# Designing a nanobody against ribosomal protein bS16c

A surface that mixes nonpolar, polar and charged groups poses a double problem: a binder has to bury the oily parts while replacing the hydrogen bonds that the rest would make with water. The site studied here was such a surface, built mainly from strands and helices of small ribosomal subunit protein bS16c from Cyanophora paradoxa. All structures and changes in binding were computed, not measured at the bench.

Target sequence: MVKLRLKRYGRKGQVTYRIVAMNNLSRRDGKAIEELGFYNPRTNESSLNIANIKRRIEQGAQPTNTVRYILAKANIL

Starting nanobody: EVQLVESGGGLVQPGGSLRLSCAASGFDDDSDYIIGWVRRAPGKGEELVARIRIYKGETSYADSVKGRFTISADISKNTAYLQMNSLRVEDTAVYYCARAEEGEYLPGYISVYWGQGTLVTVSS

Here is the predicted structure of the unmutated complex.
């Protein structure tokens, strides 16, 4: 099963996040199947590959609650 | 550095009016884009109140505000406006300006920017 989740990057006070597709069954950590965007909480900017995110969800990928929130905000517009 | 700055919120009596502004800076405006106003009231989800596709000129409104609110833009000032008339207690919310555009830097990506919000309180 594939999850869509945030991966944290940067240091304290300069954190950004990448939105990634990852295999849920893999215990090896941080190797993403696909990078789908980023989110910067300091600037409130996101950049999203909407088409590929929707395709992954149609194929059964499960977004975390935080990814779901980011997608919902972007889809309003 | 890109920036969206909202202004014009405040306290107003029912039946009153406010005009919200969203000033944008640092954007490359070579392509069409959307400016929207989204509000969040306590205990409620986010509601798209009004949007404008800037260069095509298309607008849309939530049913809850049609006939009372008007979105407009002054492209030469990089500023969008929300004129809110006949305000009701139910319009009390934090109002966010948002901008969406297709990203040339990362083909296939949509870039979305949000302001920090401005509080509108409608109360007797």
């Amino acid at each position: 099963m594939v999850k869509l989740r945030l991966k944290r990057y940067g240091r304290k006070g300069q954190v950004t996040y990448r939105i990634v597709a990852m295999n849920n069954l893999s215990r090896r950590d941080g190797k993403a199947i696909e990078e789908l965007g980023f989110y910067n909480p300091r600037t409130n900017e996101s950049s999203l590959n909407i088409a590929n995110i929707k395709r992954r969800i149609e194929q059964g990928a499960q977004p975390t609650n935080t990814v779901r929130y980011i997608l919902a905000k972007a889809n309003i517009l | 550095e890109v920036q969206l700055v909202e202004s014009g919120g405040g306290l107003v009596q029912p039946g009153g009016s406010l005009r919200l502004s969203c000033a944008a800076s640092g954007f490359d405006d070579d392509s069409d884009y959307i400016i929207g106003w989204v509000r969040r009231a306590p205990g409620k989800g986010e509601e798209l109140v009004a949007r404008i596709r800037i260069y095509k000129g298309e607008t849309s409104y939530a049913d809850s505000v049609k006939g009372r609110f008007t979105i407009s833009a002054d492209i030469s000032k990089n500023t969008a406006y929300l004129q809110m008339n006949s305000l009701r207690v139910e319009d009390t919310a934090v109002y966010y300006c948002a901008r969406a555009e297709e990203g040339e830097y990362l083909p296939g990506y949509i870039s979305v920017y949000w302001g920090q919000g401005t509080l509108v309180t409608v109360s007797s």

Residues are numbered sequentially along each chain, not by an antibody scheme. Each variant was made from the template, meaning the best design up to that point. The first template was the starting nanobody, which could not be placed on the target with confidence.

## 1. Tyr109 to Trp, Val112 to Asp

Two mutations in CDR3, the nanobody's third binding loop, enlarged an aromatic ring and introduced a negative charge. Neither old residue had assignable contacts. Predicted affinity stayed equally poor, and the binding mode remained undefined.

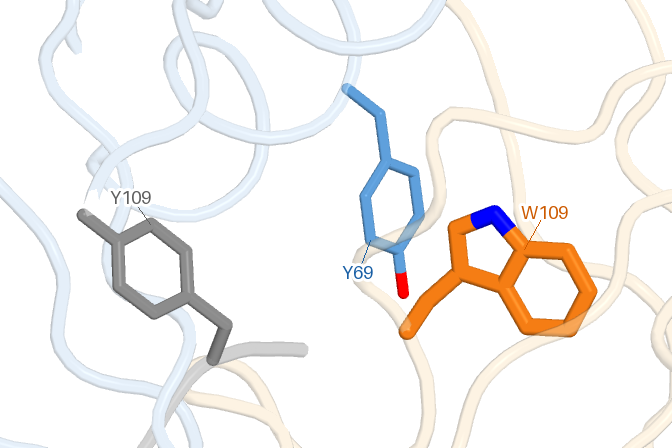
Tyr109 to Trp near target Tyr69, with the old binder overlaid on the new pose, the old side chain in gray, the new one in orange and the target in blue. Each close-up shows one of several predicted models, with close polar atoms joined by dashes; the discussion ignores those that don't recur across predictions.

## 2. Tyr109 to Phe

This mutation removed the hydroxyl from Tyr109, which had no known partner, and kept the ring. It made no difference to predicted binding, and no reliable pose emerged.

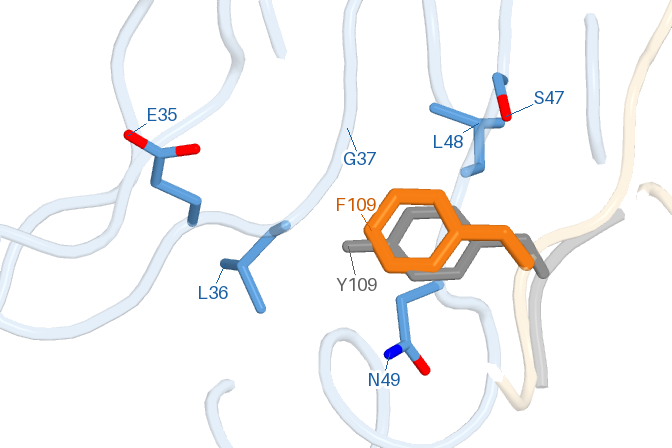
Tyr109 to Phe, with target residues including Leu36, Gly37, Leu48 and Asn49.

## 3. Tyr113 to Asn

Further along CDR3, another tyrosine without defined contacts became a small polar amide. The variant was expected to bind as poorly as the template, and its position on the target was just as uncertain.

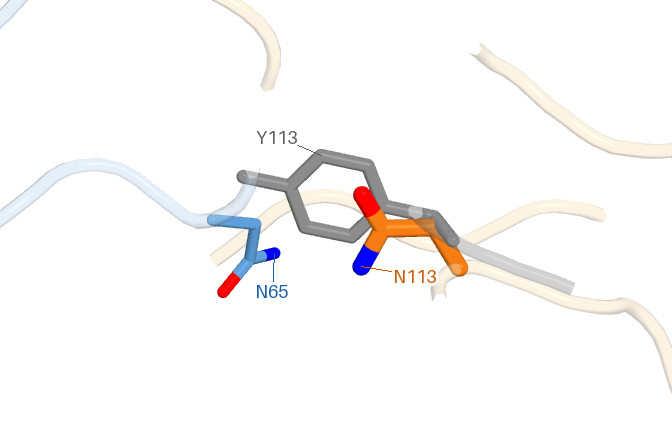
Tyr113 to Asn near target Asn65, with the old binder overlaid on the new pose.

## 4. Tyr109 to Trp, Ile110 to Leu

Tryptophan at 109 was paired with a shift in the branch point of its aliphatic neighbor, in a stretch with no established contacts. Predicted affinity did not move, and the complex stayed unresolved.

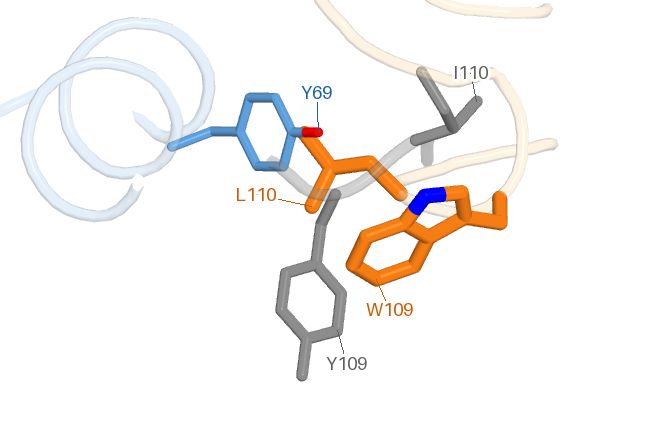
Overlay of Tyr109 to Trp and Ile110 to Leu near target Tyr69.

## 5. Tyr109 to Trp, Ser111 to Ile

Here the tryptophan came with a hydrophobic replacement for Ser111, whose partners were also unknown. The pair was predicted to be neutral. The added nonpolar surface did not settle the nanobody on a site.

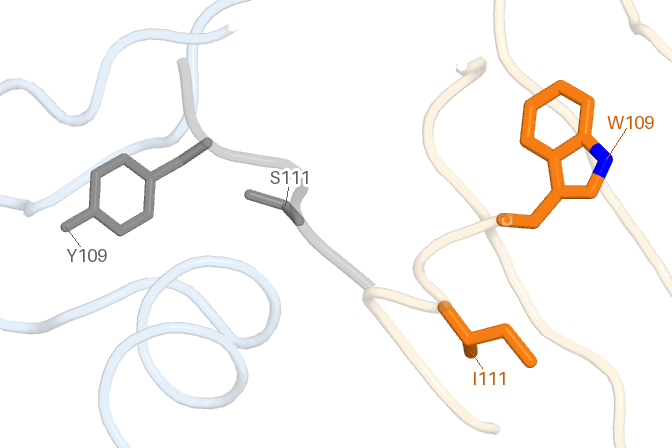
Overlay of Tyr109 to Trp and Ser111 to Ile, with no target residue close enough to draw.

## 6. Tyr109 to Trp, Ser111 to Arg, Val112 to Tyr

Three CDR3 residues without assigned contacts were enlarged together, one gaining a positive charge. Expected binding was no better than before, and there was no dependable structure to interpret.

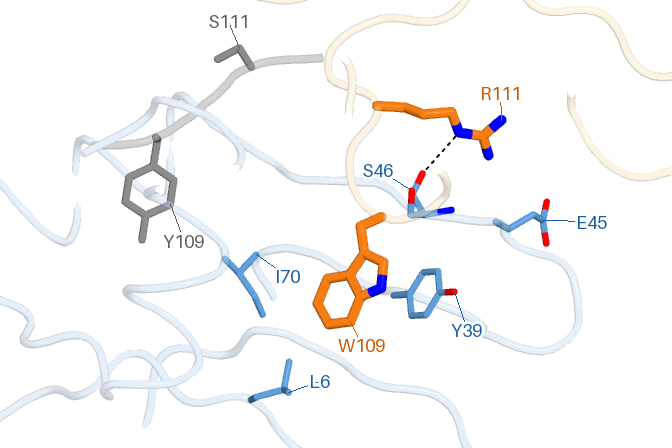
Overlay of Tyr109 to Trp and Ser111 to Arg, with target residues including Tyr39, Glu45 and Ser46.

## 7. Tyr109 to Leu

The ring of Tyr109, still without a known partner, gave way to an aliphatic side chain. Predicted affinity remained low and the pose uncertain, so the starting nanobody was still the template.

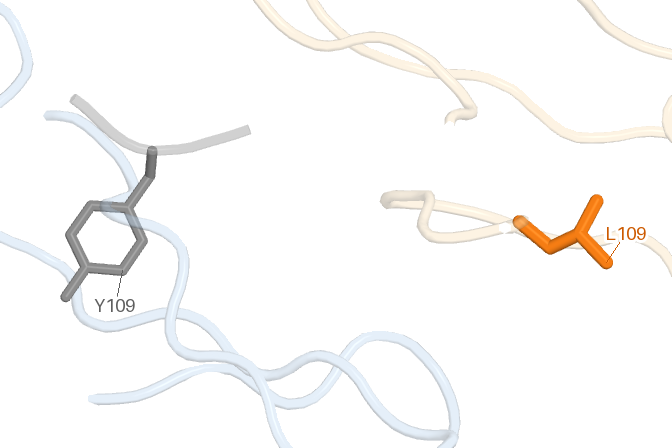
Overlay of Tyr109 to Leu, with no target residue near enough to show.

## 8. Tyr55 to Ser, Gly103 to Ile, Leu106 to Arg

This variant trimmed Tyr55 in CDR2, while in CDR3 it gave Gly103 a branched side chain and put a charge in place of Leu106. None had defined contacts. Predicted affinity rose, and the variant became the template.

The nanobody now took a definite pose, yet Ile103 only grazed target Ser47, and Ser55 and Arg106 made no consistent contact. Unchanged residues gripped the target: binder Gly108, Ile110 and Val112 formed backbone hydrogen bonds with target Ile50, Leu48 and Ser46, respectively, in the pattern of paired strands. The mutations may have acted indirectly, perhaps by favoring this loop shape, but their contributions could not be separated.

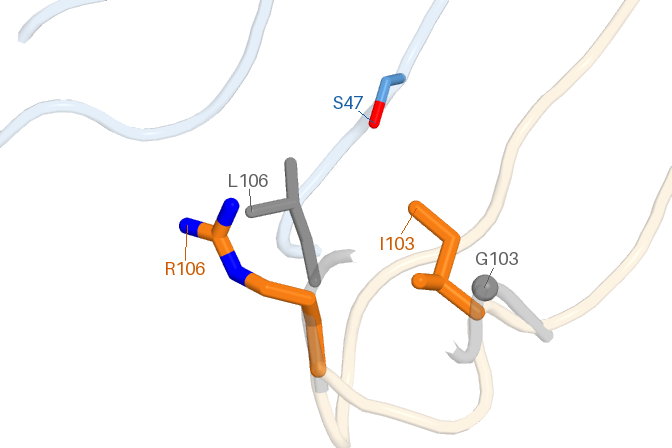
Gly103 to Ile and Leu106 to Arg, with target Ser47.

## 9. Gly108 to Glu, Ser111 to Tyr, Val112 to Ile

All three mutations lay in the paired stretch. Gly108 had bonded to the backbone of target Ile50, Ser111 had brushed target Ser46 and Ser47, and Val112 had bonded to target Ser46 while resting against Ala74. The variant was expected to be a far weaker binder and was dropped. It no longer had a reliable pose, possibly because the larger side chains kept the two backbones apart.

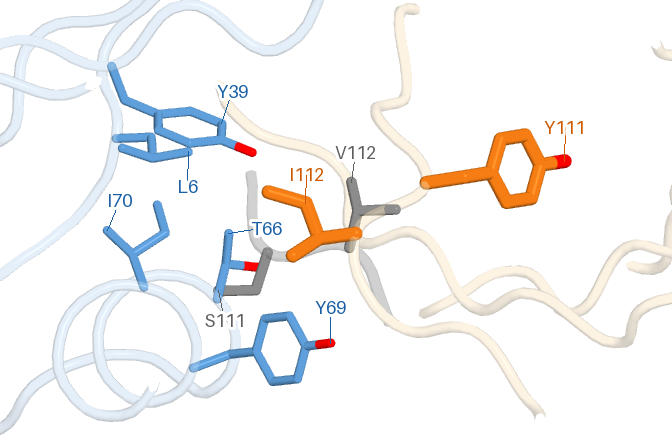
Overlay of Val112 to Ile and Ser111 to Tyr, with target residues including Tyr39, Tyr69 and Ile70.

## 10. Gly108 to Gln, Ile110 to Trp

Gly108, the backbone partner of target Ile50, was mutated along with Ile110, which had bonded to target Leu48 and leaned on Ile50. Predicted affinity fell steeply, and the binding mode became uncertain. An indole may have been too large for the isoleucine's space, or the loop may have needed glycine's flexibility.

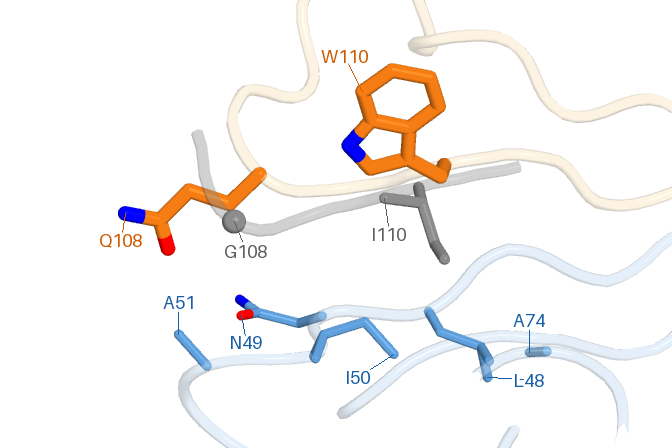
Ile110 to Trp and Gly108 to Gln, with target Leu48, Asn49, Ile50, Ala51 and Ala74.

## 11. Arg99 to Leu, Gly108 to Ala, Ser111 to His

Arg99, near the start of CDR3, had lightly touched target Leu77. It lost its charge, while Gly108, bonded to target Ile50, gained a methyl group and Ser111, beside target Ser46 and Ser47, gained a ring. The combination was predicted to be damaging, and no trustworthy pose remained. This was another loss involving Gly108, which suggested a need for glycine, although other mutations had always accompanied its replacement.

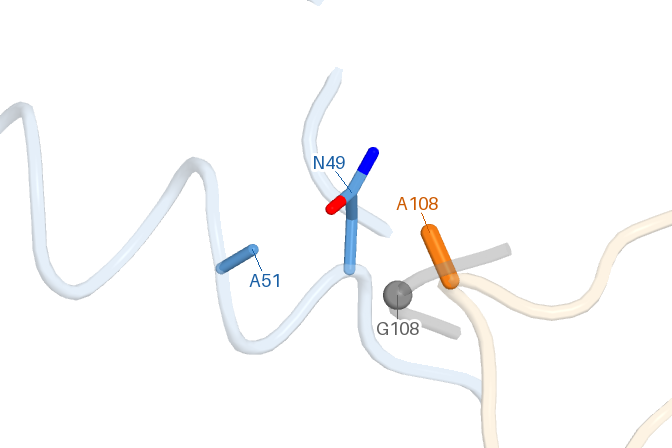
Gly108 to Ala, with target Asn49 and Ala51.

## 12. Tyr109 to Trp, Ser111 to Arg

In the template, Tyr109 lay against target Leu48 and Asn49, and Ser111 only just reached target Ser46 and Ser47. The two mutations were predicted to be advantageous, and both were carried forward.

The pose shifted. Trp109 covered target Gly37 and Ser47 as well as Leu48 and Asn49, and Arg111 formed a salt bridge with target Glu45. Binder Ile34 gained contact with target Ile76 and Leu77, and binder Glu46 with target Tyr69, while binder Ala98 left target Leu77. The broader ring and the charge pair were both plausible contributors. The same mutations had not helped in variant 6, so their benefit probably depended on the changes from variant 8, on keeping Val112, or on both.

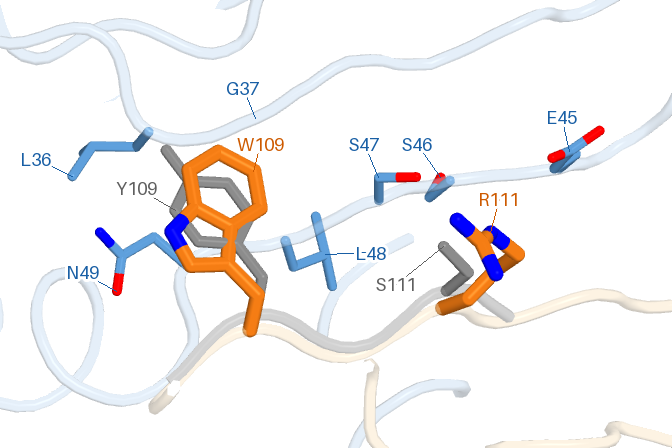
Tyr109 to Trp and Ser111 to Arg, with target residues including Gly37, Glu45, Ser47, Leu48 and Asn49.

## 13. Trp109 to Gln

The indole that spanned target Gly37, Ser47, Leu48 and Asn49 was exchanged for a flexible amide. Predicted affinity fell sharply, and the nanobody could no longer be placed reliably. As the only mutation, it showed that this side chain mattered, probably because a flat, rigid ring covered the target's strands better than a slender polar chain could.

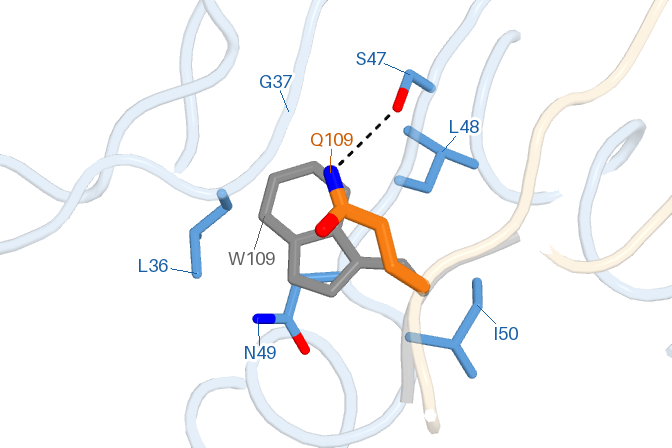
Trp109 to Gln, with target residues including Gly37, Ser47, Leu48 and Asn49.

## 14. Arg106 to Tyr, Ile110 to Tyr, Val112 to Asp

Arg106 had no lasting target contact. Besides their backbone bonds, Ile110 had nestled among target Leu48, Ile50, Ala74 and Leu77, and Val112 against target Lys73 and Ala74. A much weaker binder was predicted, with no definite pose. Tyrosine could have crowded the nonpolar pocket, and burying aspartate's charge would probably have been costly, but neither effect was isolated.

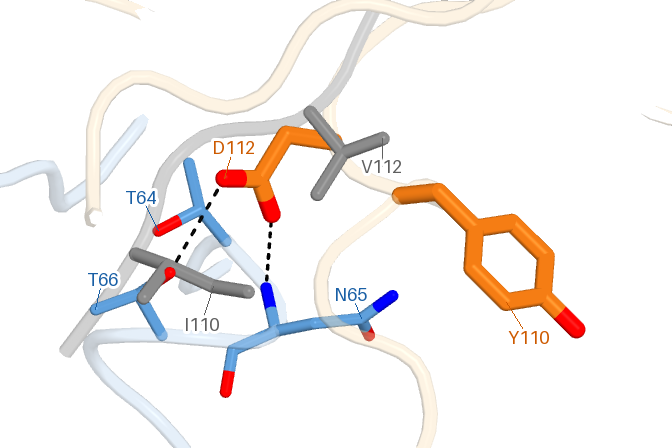
Overlay of Val112 to Asp and Ile110 to Tyr, with target Thr64, Asn65 and Thr66.

## 15. Trp109 to Thr

A short, branched alcohol replaced the tryptophan lying over target Gly37 and Ser47 through Asn49. This was predicted to be severely damaging, and the pose again lost definition. Like glutamine, threonine presumably offered too little surface to stand in for the ring.

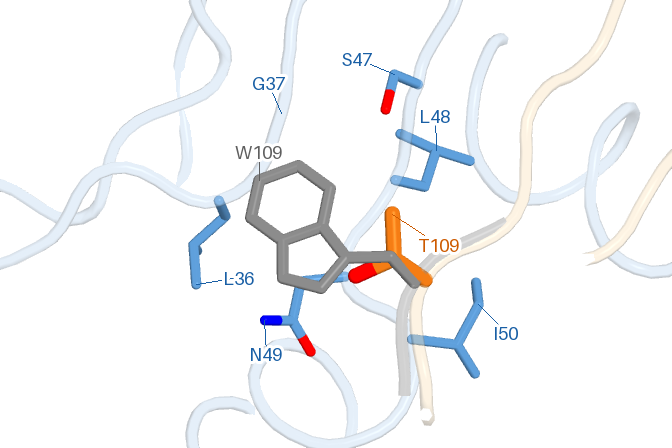
Trp109 to Thr, with target residues including Gly37, Ser47, Leu48 and Asn49.

## 16. Arg111 to Ile, Val112 to Ile

Arg111 had paired with target Glu45, while Val112 had bonded to target Ser46 and touched Lys73 and Ala74. With isoleucine at both positions, predicted affinity fell a long way. No new contacts could be assigned. Isoleucine could not form the salt bridge, but the extra carbon at 112, also present in variant 9, may have shared the blame.

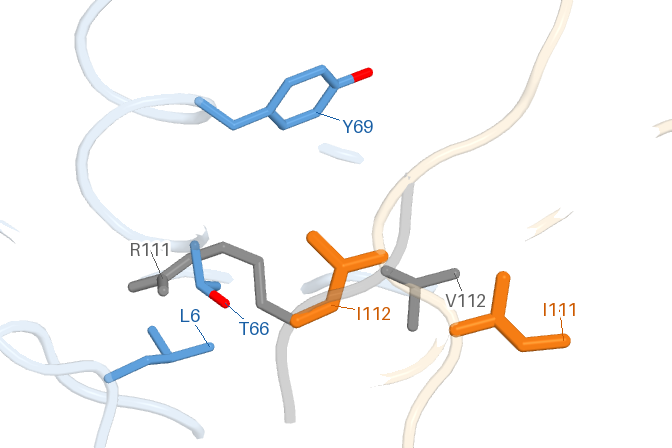
Overlay of Val112 to Ile and Arg111 to Ile, with target Leu6, Thr66 and Tyr69.

## 17. Val112 to Phe

Val112, between target Ser46 and the helical residues Lys73 and Ala74, was enlarged on its own. The variant was expected to be a weaker binder and was not kept.

Phe112 retained those contacts and reached target Ile76, and binder Trp109 picked up target Phe38. However, binder Ile34 parted from target Ile76, binder Arg51 lost its hydrogen bond to that residue's backbone, and binder Glu46 left target Tyr69. The ring apparently fitted locally at the cost of disturbing the contacts around the helix.

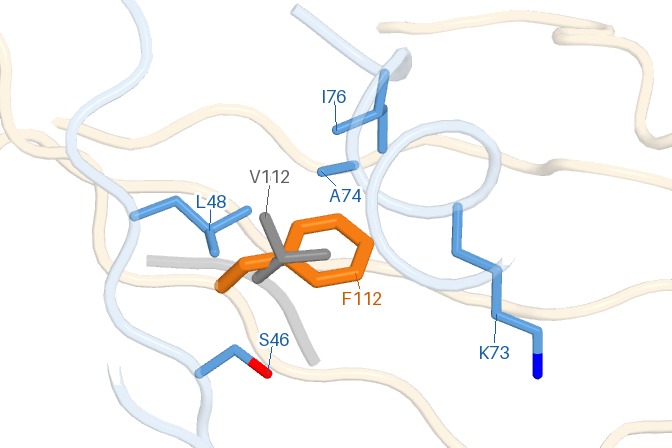
Val112 to Phe, with target Ser46, Leu48, Lys73, Ala74 and Ile76.

## 18. Ile54 to Thr

Ile54 in CDR2, which made no persistent contact with the target, became smaller and more polar. Predicted affinity rose, and the mutation joined the template. Thr54 had no steady partner on the target either, so the contacts did not explain the gain.

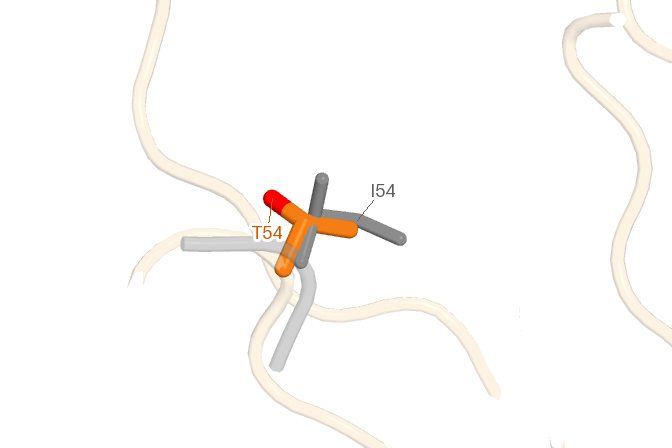
Ile54 to Thr, with no target residue close enough to draw.

## 19. Ile34 to Tyr, Val112 to Phe

Aromatic rings replaced Ile34 in CDR1, which had touched target Ile76 and Leu77, and Val112, which had sat against target Ser46, Lys73 and Ala74. The pair was predicted to be highly damaging and was rejected.

Tyr34 held only target Leu77, while Phe112 kept valine's contacts and added target Leu48 and Ile70. Binder Arg51, Trp109 and Trp114 made new contacts with target Leu77, Leu36 and Asn44, respectively. Meanwhile, binder Val38 and Tyr96 came away from target Lys73, and binder Ala100 from target Ile76. As in variant 17, bulk seemed to spoil the fit against the helix despite the gains elsewhere.

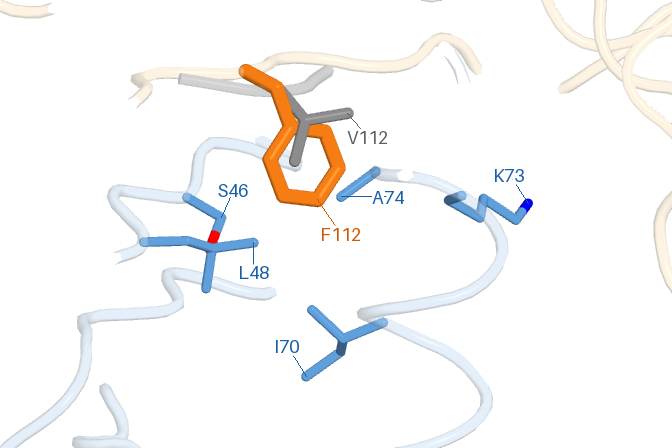
Val112 to Phe, with target Ser46, Leu48, Ile70, Lys73 and Ala74.

## The resulting design

Variant 18 was the best overall, carrying Ile54 to Thr, Tyr55 to Ser, Gly103 to Ile, Leu106 to Arg, Tyr109 to Trp and Ser111 to Arg. It was expected to be a far stronger binder than the starting nanobody, although its interface was predicted with only moderate confidence.

Final sequence: EVQLVESGGGLVQPGGSLRLSCAASGFDDDSDYIIGWVRRAPGKGEELVARIRTSKGETSYADSVKGRFTISADISKNTAYLQMNSLRVEDTAVYYCARAEEIEYRPGWIRVYWGQGTLVTVSS

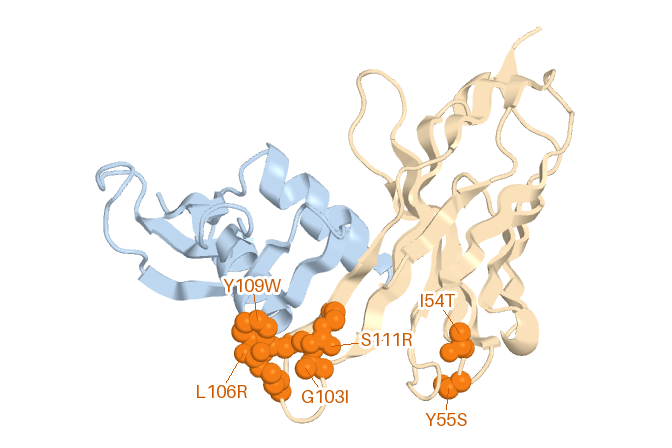
The whole final complex, with the target in pale blue, the binder in pale orange and the side chains that differ from the start as orange spheres.

## What this target wanted from a binder

The predictions favored a CDR3 that paired with the target's backbone, with binder Gly108 bonding to target Ile50 and Ala51, Ile110 to target Leu48, and Val112 to target Ser46. Along this stretch they preferred a broad aromatic ring at 109, a positive side chain at 111 within reach of target Glu45, and modest aliphatic groups at 110 and 112 facing target Ala74. Single mutations directly supported Trp109 and Val112, whereas the preferences at 108, 110 and 111 were inferred from combinations.

A second, largely untested group of binder residues cradled the target from Tyr69 to Leu77: Ile34, Val38, Glu46, Leu48, Arg51, Tyr96, Ala98 and Ala100. Binder Trp114, in the framework, bridged the target's strands and helix, hydrogen bonding to Asn44 and Tyr69. The retained mutations at 54, 55, 103 and 106 made little or no contact, so positions outside the interface also merited attention.

The predictions argued against smaller polar residues at 109 and extra bulk at 112. Less directly, they disfavored replacing Gly108, placing rings at 34 or 110, removing the charge at 111 or introducing an acid at 112.